# Substitutions in a minibinder against the GTPase MnmE

The target is the TrmE-type G domain of the tRNA modification GTPase MnmE from Azoarcus sp.

Target sequence: GMNVVLVGRPNVGKSSLLNQLAGEDRAIVTDVAGTTRDALREAIQIEGIPLHVIDTAGLRQTSDVVERIGIERTWREVERADVVLRVIDSEGAEEDALEAELAARCPSAAARITVVNKIDLLGLAPERTETAGAVRLRLSARSGDGVDLLRTELLRAAG

Starting minibinder: NLEEEFEEIKKALKDLNKIIRKLYRKIRKGEATDEEYDLKEQAFDEFMYLRMIAEVILEMLEQ

The predicted pose of the binder on its target:
Amino acid sequence: GMNVVLVGRPNVGKSSLLNQLAGEDRAIVTDVAGTTRDALREAIQIEGIPLHVIDTAGLRQTSDVVERIGIERTWREVERADVVLRVIDSEGAEEDALEAELAARCPSAAARITVVNKIDLLGLAPERTETAGAVRLRLSARSGDGVDLLRTELLRAAG
Amino acid sequence: NLEEEFEEIKKALKDLNKIIRKLYRKIRKGEATDEEYDLKEQAFDEFMYLRMIAEVILEMLEQ
Repeated sequence: GMNVVLVGRPNVGKSSLLNQLAGEDRAIVTDVAGTTRDALREAIQIEGIPLHVIDTAGLRQTSDVVERIGIERTWREVERADVVLRVIDSEGAEEDALEAELAARCPSAAARITVVNKIDLLGLAPERTETAGAVRLRLSARSGDGVDLLRTELLRAAG
Repeated sequence: NLEEEFEEIKKALKDLNKIIRKLYRKIRKGEATDEEYDLKEQAFDEFMYLRMIAEVILEMLEQ
């Protein structure tokens, strides 16, 4: 399978985007009755492609030892990704810093896709652009507008 | 102690899962307020964070 990693700050719409991609009955949050490592790492599948979701909060600096270990493990998953989906809802210094960190840590062979979410709030139309090999998609996870652009990109990355 | 932390986190994950599922159903029906939509996003982000923490703690307990 192809390893797809979804990265974004809290509240950028990661949950809603995954719901749009996976369909309603395969909602991202499933049964957690299992307490094994395998149950905790259960992957979400989109069109048969496993997706690993990473919260940007796990990419921040911290003094807590357990959290620091978890954040470094999260970065190691990014370093092994076939596709990195960066979800943002705005531009600014914090998003520029995340992009720089991803550029430094992502494999050169990995596909890089930036998803600009919440275009319904910005009054923007869905759009796909590509600059220097990096794909940028504009969509609304809440309304579903433009999500087909992402499905197409993910299927293209799968080959 | 790590065992107690792990049990507390498992309980929190179960509670967050219930909240996320409830809010998701309201969103599907078009019945969710903007605040409920945001709450679901926040609960999902917290769930993923706690799942990361639980994974680390479980690994430490297995050593």

All structures and binding outcomes here are computational predictions, and none has been measured.

## 1. Leu2Tyr + Glu5Arg + Gln42Ser + Leu58Tyr

Do these substitutions help or hurt the starting design?

Prediction: They help, and this mutant becomes the current lead.

Two previously idle positions on the binder's first helix engage: Tyr2 rests against target Val66, and Arg5 forms a salt bridge with target Asp64. On the second helix, the larger Tyr58 keeps leucine's contacts with target Thr36 and Arg37 and adds Thr35 and Leu40. Ser42, like the glutamine, only grazes target Asn11. The added packing and charge pairing plausibly share the credit.

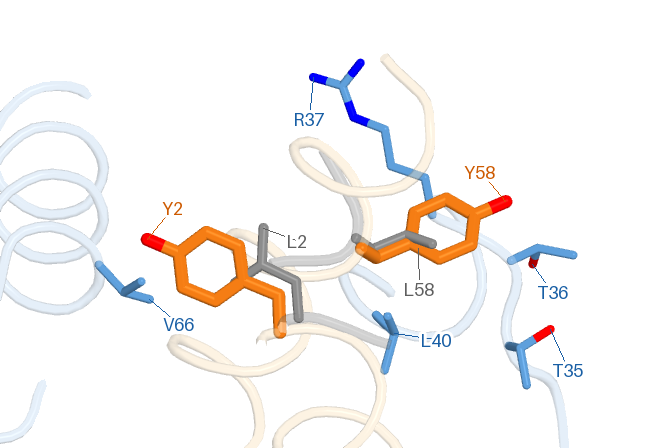
Leu58Tyr and Leu2Tyr, with old side chains in gray, new ones in orange, and target Thr35, Thr36, Arg37, Leu40 and Val66 in blue. Only one of the repeated predictions is pictured each time, with dashes for its possible hydrogen bonds; the discussion ignores those that don't recur across predictions.

## 2. Tyr24Gln + Glu41Asp + Glu59Asp

Is binding to the target diminished in this mutant?

Prediction: No; modelled binding is enhanced, and all three substitutions carry forward.

Where Tyr24 leans on target Asn19, Gln24 hydrogen-bonds to it and to the backbone of target Arg26. The shorter Asp41 gives up target Ser15 but holds Gly13 and Ser16, while Asp59 retains salt bridges to target Arg37 and Arg73. Better polar pairing at position 24 may contribute, though it is not tested alone.

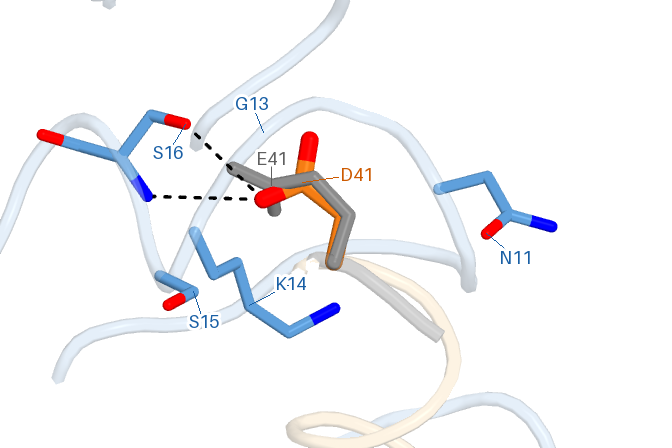
Glu41Asp beside target Asn11, Gly13, Lys14, Ser15 and Ser16.

## 3. Arg5Tyr + Asn17Ala + Gln24Asn + Tyr37Trp

True or false: this combination strengthens binding.

Prediction: False; computed binding gets weaker, so the current lead stays.

Neutral Tyr5 cannot replace arginine's salt bridge to target Asp64. Asn24 keeps the bond to target Asn19 and touches Asp25, but misses the Arg26 backbone. Trp37 adds contact with target Ser16, and binder position 17 remains marginal. The lost polar interactions may outweigh the new packing.

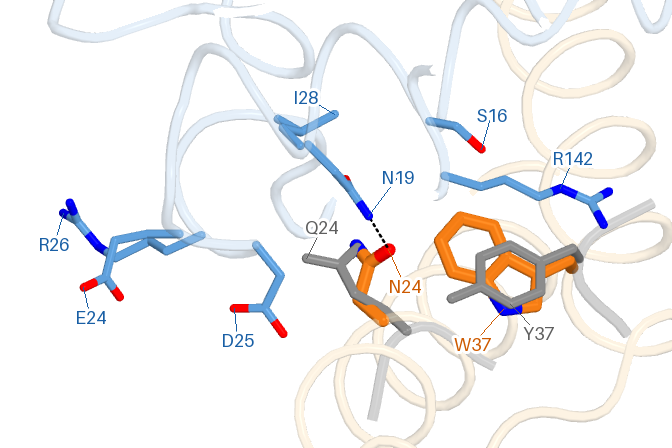
Gln24Asn and Tyr37Trp with target Ser16, Asn19, Asp25, Arg26 and Arg142.

## 4. Lys14Arg + Asp38Tyr + Lys40Ile

Is binding preserved in this mutant?

Prediction: Yes, it is expected to be essentially preserved. The current lead is kept.

Tyr38 trades a salt bridge with target Arg142 for contact with Asn11. Ile40 cannot make lysine's hydrogen bond to target Ser15, and Arg14 just brushes target Val32. Gains elsewhere, including a bond from binder Asn17 to the target's Thr30 backbone, may compensate.

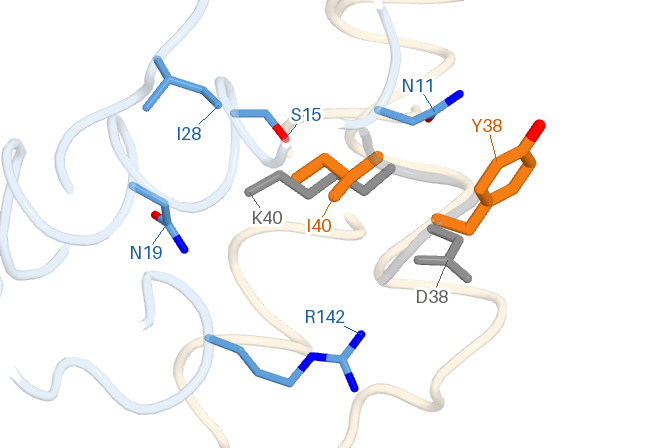
Asp38Tyr and Lys40Ile near target Asn11, Ser15 and Arg142.

## 5. Lys10Trp + Asp41Ser + Glu55Trp

Do these substitutions impair binding?

Prediction: No; modelled binding is left intact, though they are not adopted.

Lys10 scarcely reaches the target, whereas Trp10 lies against its Val32, Arg37 and Leu40. Trp55 loses the salt bridge to target Arg41 but covers Leu40, Arg41 and Arg73. Ser41 bonds to target Asn11 instead of Ser16. Broader packing appears to balance the polar losses.

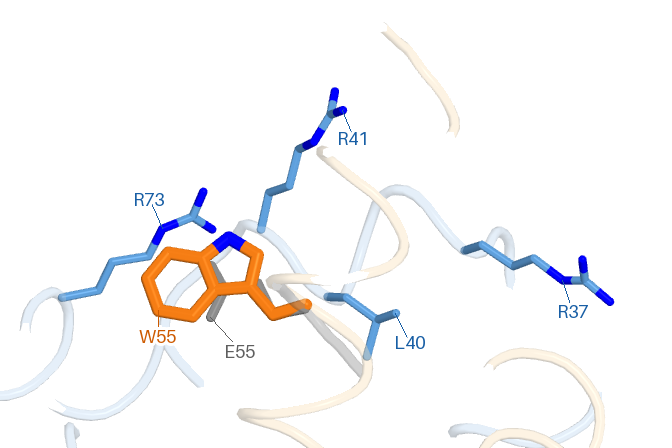
Glu55Trp among target Arg37, Leu40, Arg41 and Arg73.

## 6. Lys14Arg + Ile53Leu + Met60Leu

Does this mutant enhance binding?

Prediction: Yes, it enhances computed binding and becomes the current lead.

Leu53 meets target Val66 and Glu67, as isoleucine does. Leu60 has less contact with target Val66 than methionine, Arg14 skims target Val32, and binder Arg5 now settles against Val66. A subtly better fit around that valine is possible, but the contacts do not clearly explain the gain.

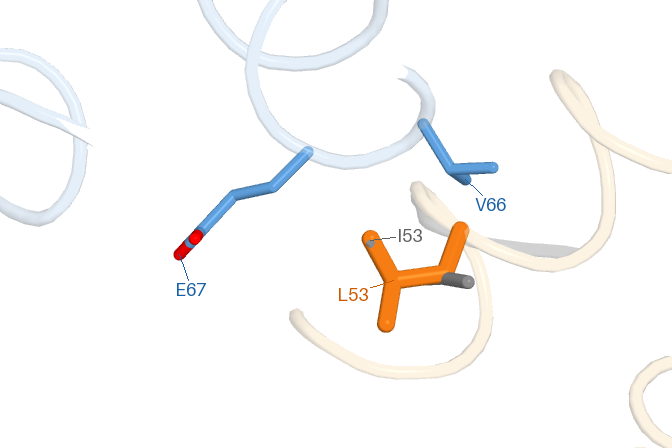
Ile53Leu next to target Val66 and Glu67.

## 7. Asp41Glu + Leu53Ile + Tyr58Leu

Does restoring these starting residues help or hurt?

Prediction: It probably hurts, and the current lead stands.

Glu41 adds hydrogen bonds to the backbone of target Lys14 and Ser15, and Ile53 keeps leucine's partners. However, Leu58 loses tyrosine's contact with target Leu40, and binder Asp38 parts from target Arg142. Those losses could account for the likely decline.

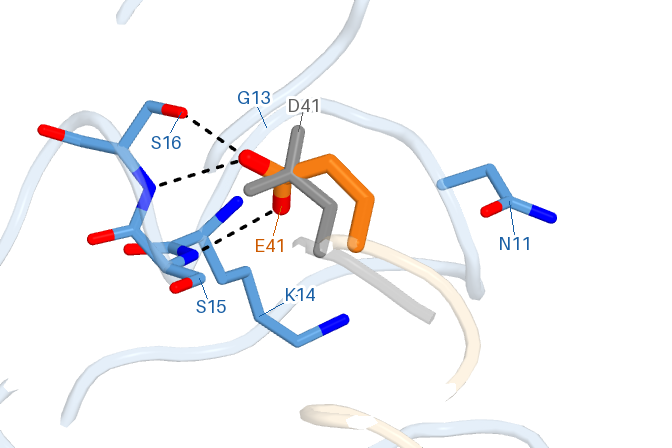
Asp41Glu beside target Gly13, Lys14, Ser15 and Ser16.

## 8. Tyr37Glu + Arg51Val + Val56Glu + Tyr58Ser

Is binding diminished in this mutant?

Prediction: Yes, modelled binding is greatly diminished, and the mutant is dropped.

No reliable bound structure emerges, so only the old contacts offer clues. In the current lead, Val56 nestles against target Val66, Ile69 and Arg73, a largely greasy patch that may reject glutamate. The mutant also replaces Arg51, which bonds to the backbone of target Leu40 and Glu42, and removes aromatic rings resting on target Arg142, Arg37 and Leu40.

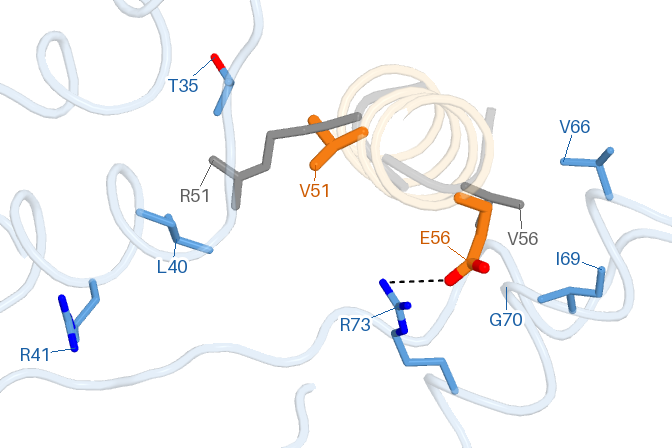
Val56Glu and Arg51Val with target Leu40, Val66, Ile69 and Arg73.

## 9. Arg51Leu + Glu55Asp + Ile57Val

True or false: these substitutions strengthen binding.

Prediction: False; computed binding is essentially unchanged, and the current lead remains.

Leu51 forfeits arginine's backbone hydrogen bonds but finds hydrophobic partners in target Leu40 and Ile44. Asp55 moves its salt bridge from target Arg41 to Arg73, and Val57 keeps contact with target Val66. Binder Arg51 thus seems replaceable, at least in this company.

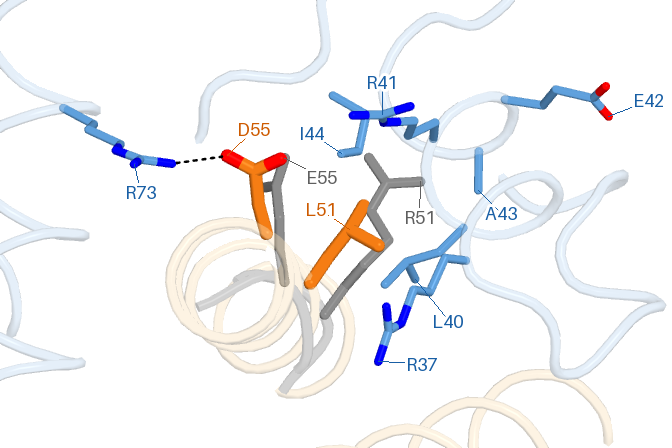
Arg51Leu and Glu55Asp near target Leu40, Arg41, Glu42, Ile44 and Arg73.

## 10. Arg5His + Arg28Leu + Arg51Trp + Val56Tyr

Is binding preserved with this combination?

Prediction: No, it is expected to fall sharply. Nothing carries forward.

The mutant cannot be placed on the target with confidence. It removes arginines that contact target Asp64, Glu24 and Leu40, and puts a large ring where compact Val56 meets target Val66 and Ile69. Crowding at binder position 51 or 56 is a reasonable suspicion.

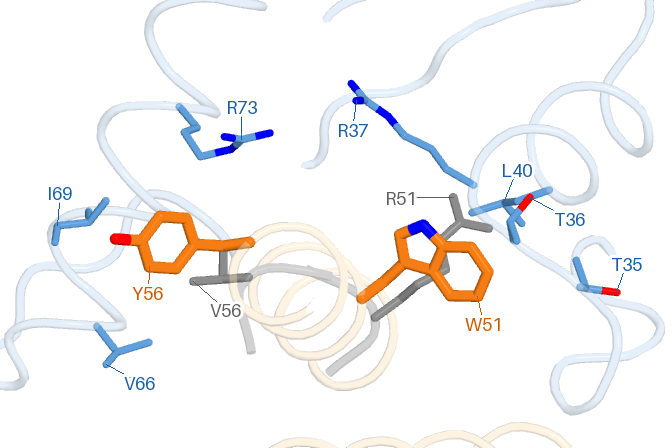
Arg51Trp and Val56Tyr with target Leu40, Val66, Ile69 and Arg73.

## 11. Gln24Ser + Asp45Trp + Glu55Asn + Tyr58Phe

Does this set of substitutions impair binding?

Prediction: Yes, modelled binding is impaired, so the current lead is retained.

Asp45 pairs with target Lys14 and bonds to the Asn11 backbone. Trp45 exchanges both interactions for packing against target Lys14, Val53, Ile54 and Asp55. Asn55 swaps the salt bridge to target Arg41 for a bond to the Leu40 backbone, while Ser24 and Phe58 leave their contacts much as before. Losing the acids may be the cost, particularly Asp45, since mutant 5 tolerates an uncharged position 55.

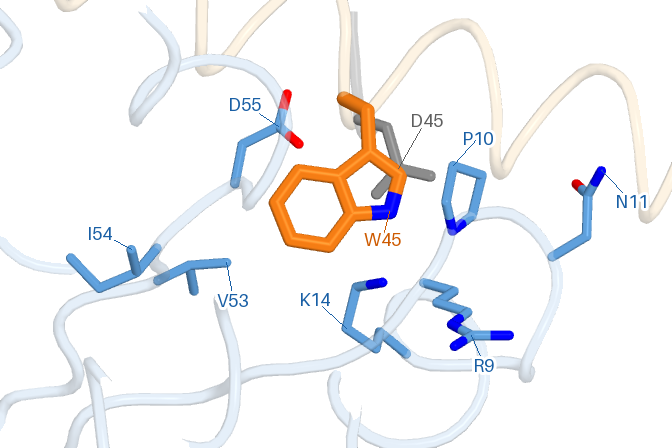
Asp45Trp among target Asn11, Lys14, Val53, Ile54 and Asp55.

## 12. Tyr37Asp + Val56Leu + Asp59Glu

Does this mutant enhance binding?

Prediction: No, it greatly reduces computed binding and is set aside.

Asp37 replaces tyrosine's packing against target Arg142 with a salt bridge, while binder Asp34 loses its own bridge there. Leu56 retains valine's partners, and Glu59 still pairs with target Arg37 and Arg73. These contacts do not explain so large a drop. Like mutant 8, however, this one both replaces Val56 and makes position 37 acidic.

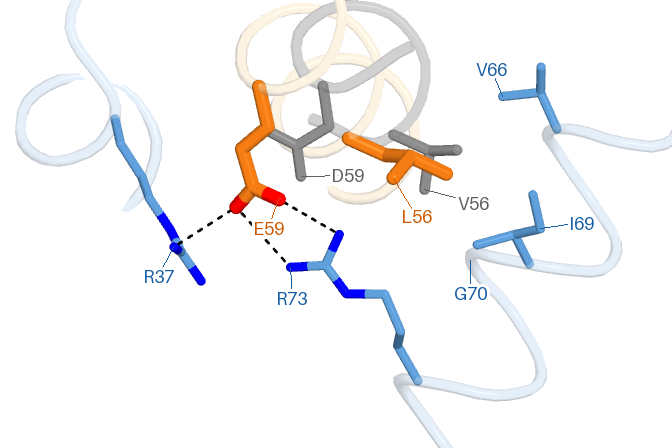
Val56Leu and Asp59Glu near target Arg37, Val66, Ile69 and Arg73.

## 13. Ile20Gln + Lys40Asn + Asp41Glu

Do these substitutions help or hurt?

Prediction: Neither, and the current lead stays.

Polar Gln20 loses isoleucine's contact with target Val29. Asn40 preserves the hydrogen bond to target Ser15, and Glu41 again reaches more of the backbone from target Lys14 to Ser16. The effects may cancel, and they suggest that Glu41 need not be the culprit in mutant 7.

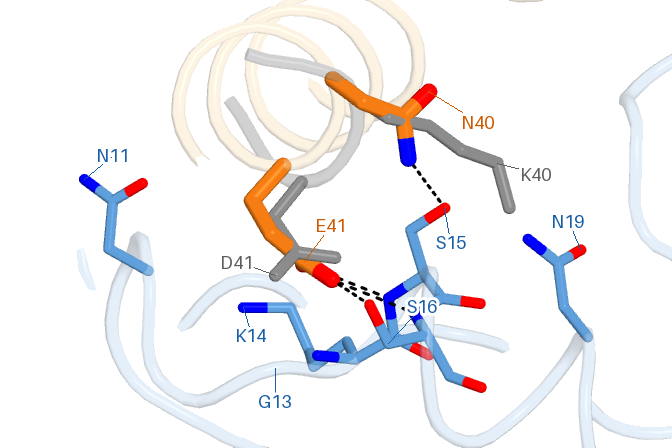
Asp41Glu and Lys40Asn beside target Gly13, Lys14, Ser15, Ser16 and Asn19.

## 14. Phe6Leu + Ile20Tyr + Lys40Ser

Is binding diminished in this mutant?

Prediction: No, modelled binding is about the same. The substitutions are not adopted.

Tyr20 leaves target Val29 for Ala27 and Ile28, and hydrogen-bonds to target Ser15. That may make up for the short Ser40, which loses lysine's bond to the same residue. Binder position 6 makes no lasting contact with either side chain.

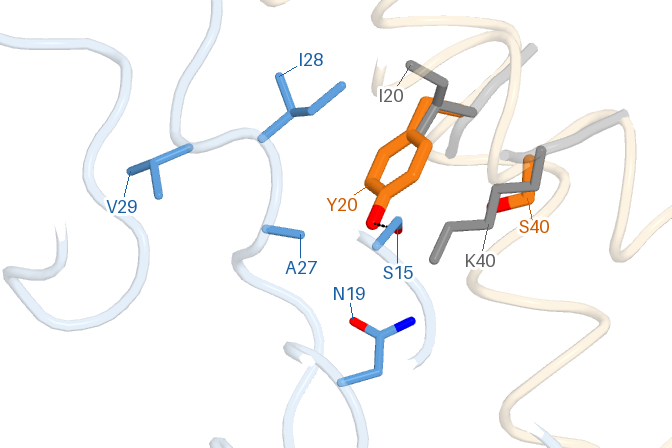
Ile20Tyr and Lys40Ser with target Ser15, Ala27, Ile28 and Val29.

## The final design and what the target wants

Mutant 6 is the overall best, with far better predicted binding than the start and a confidently modelled interface. It combines the substitutions of mutants 1, 2 and 6.

Final sequence: NYEERFEEIKKALRDLNKIIRKLQRKIRKGEATDEEYDLKDSAFDEFMYLRMLAEVIYDLLEQ

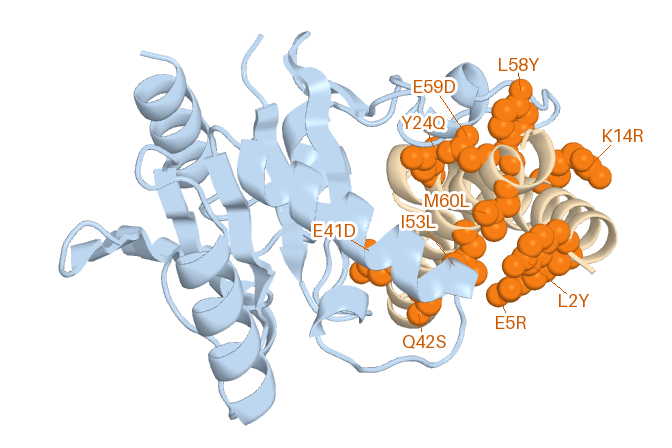
The final complex, with the target in pale blue, the binder in pale orange and side chains that differ from the start as orange spheres.

The predictions favor an interface carried mainly by the binder's second helix. Hydrophobic Phe44, Phe47 and Met48, never substituted here, cover target Val29, Ile44 and Val53. Tyr2, Leu53, Val56 and Ile57 gather around target Val66, and an aromatic residue at binder position 58 spans target Arg37 and Leu40.

Around this packing, they favor complementary charges: Arg5 for target Asp64, Asp45 for target Lys14, and Asp59 for target Arg37 and Arg73. An acid at binder position 41 suits the backbone near target Ser16, although that position, like 20, 40, 51 and 55, accepts alternatives in some combinations.

The predictions argue against a bulky aromatic at binder position 45, an acid at 37, or giving up Arg5. Above all, they favor keeping a compact valine at 56: every mutant that replaces it fares far worse, though always alongside other substitutions.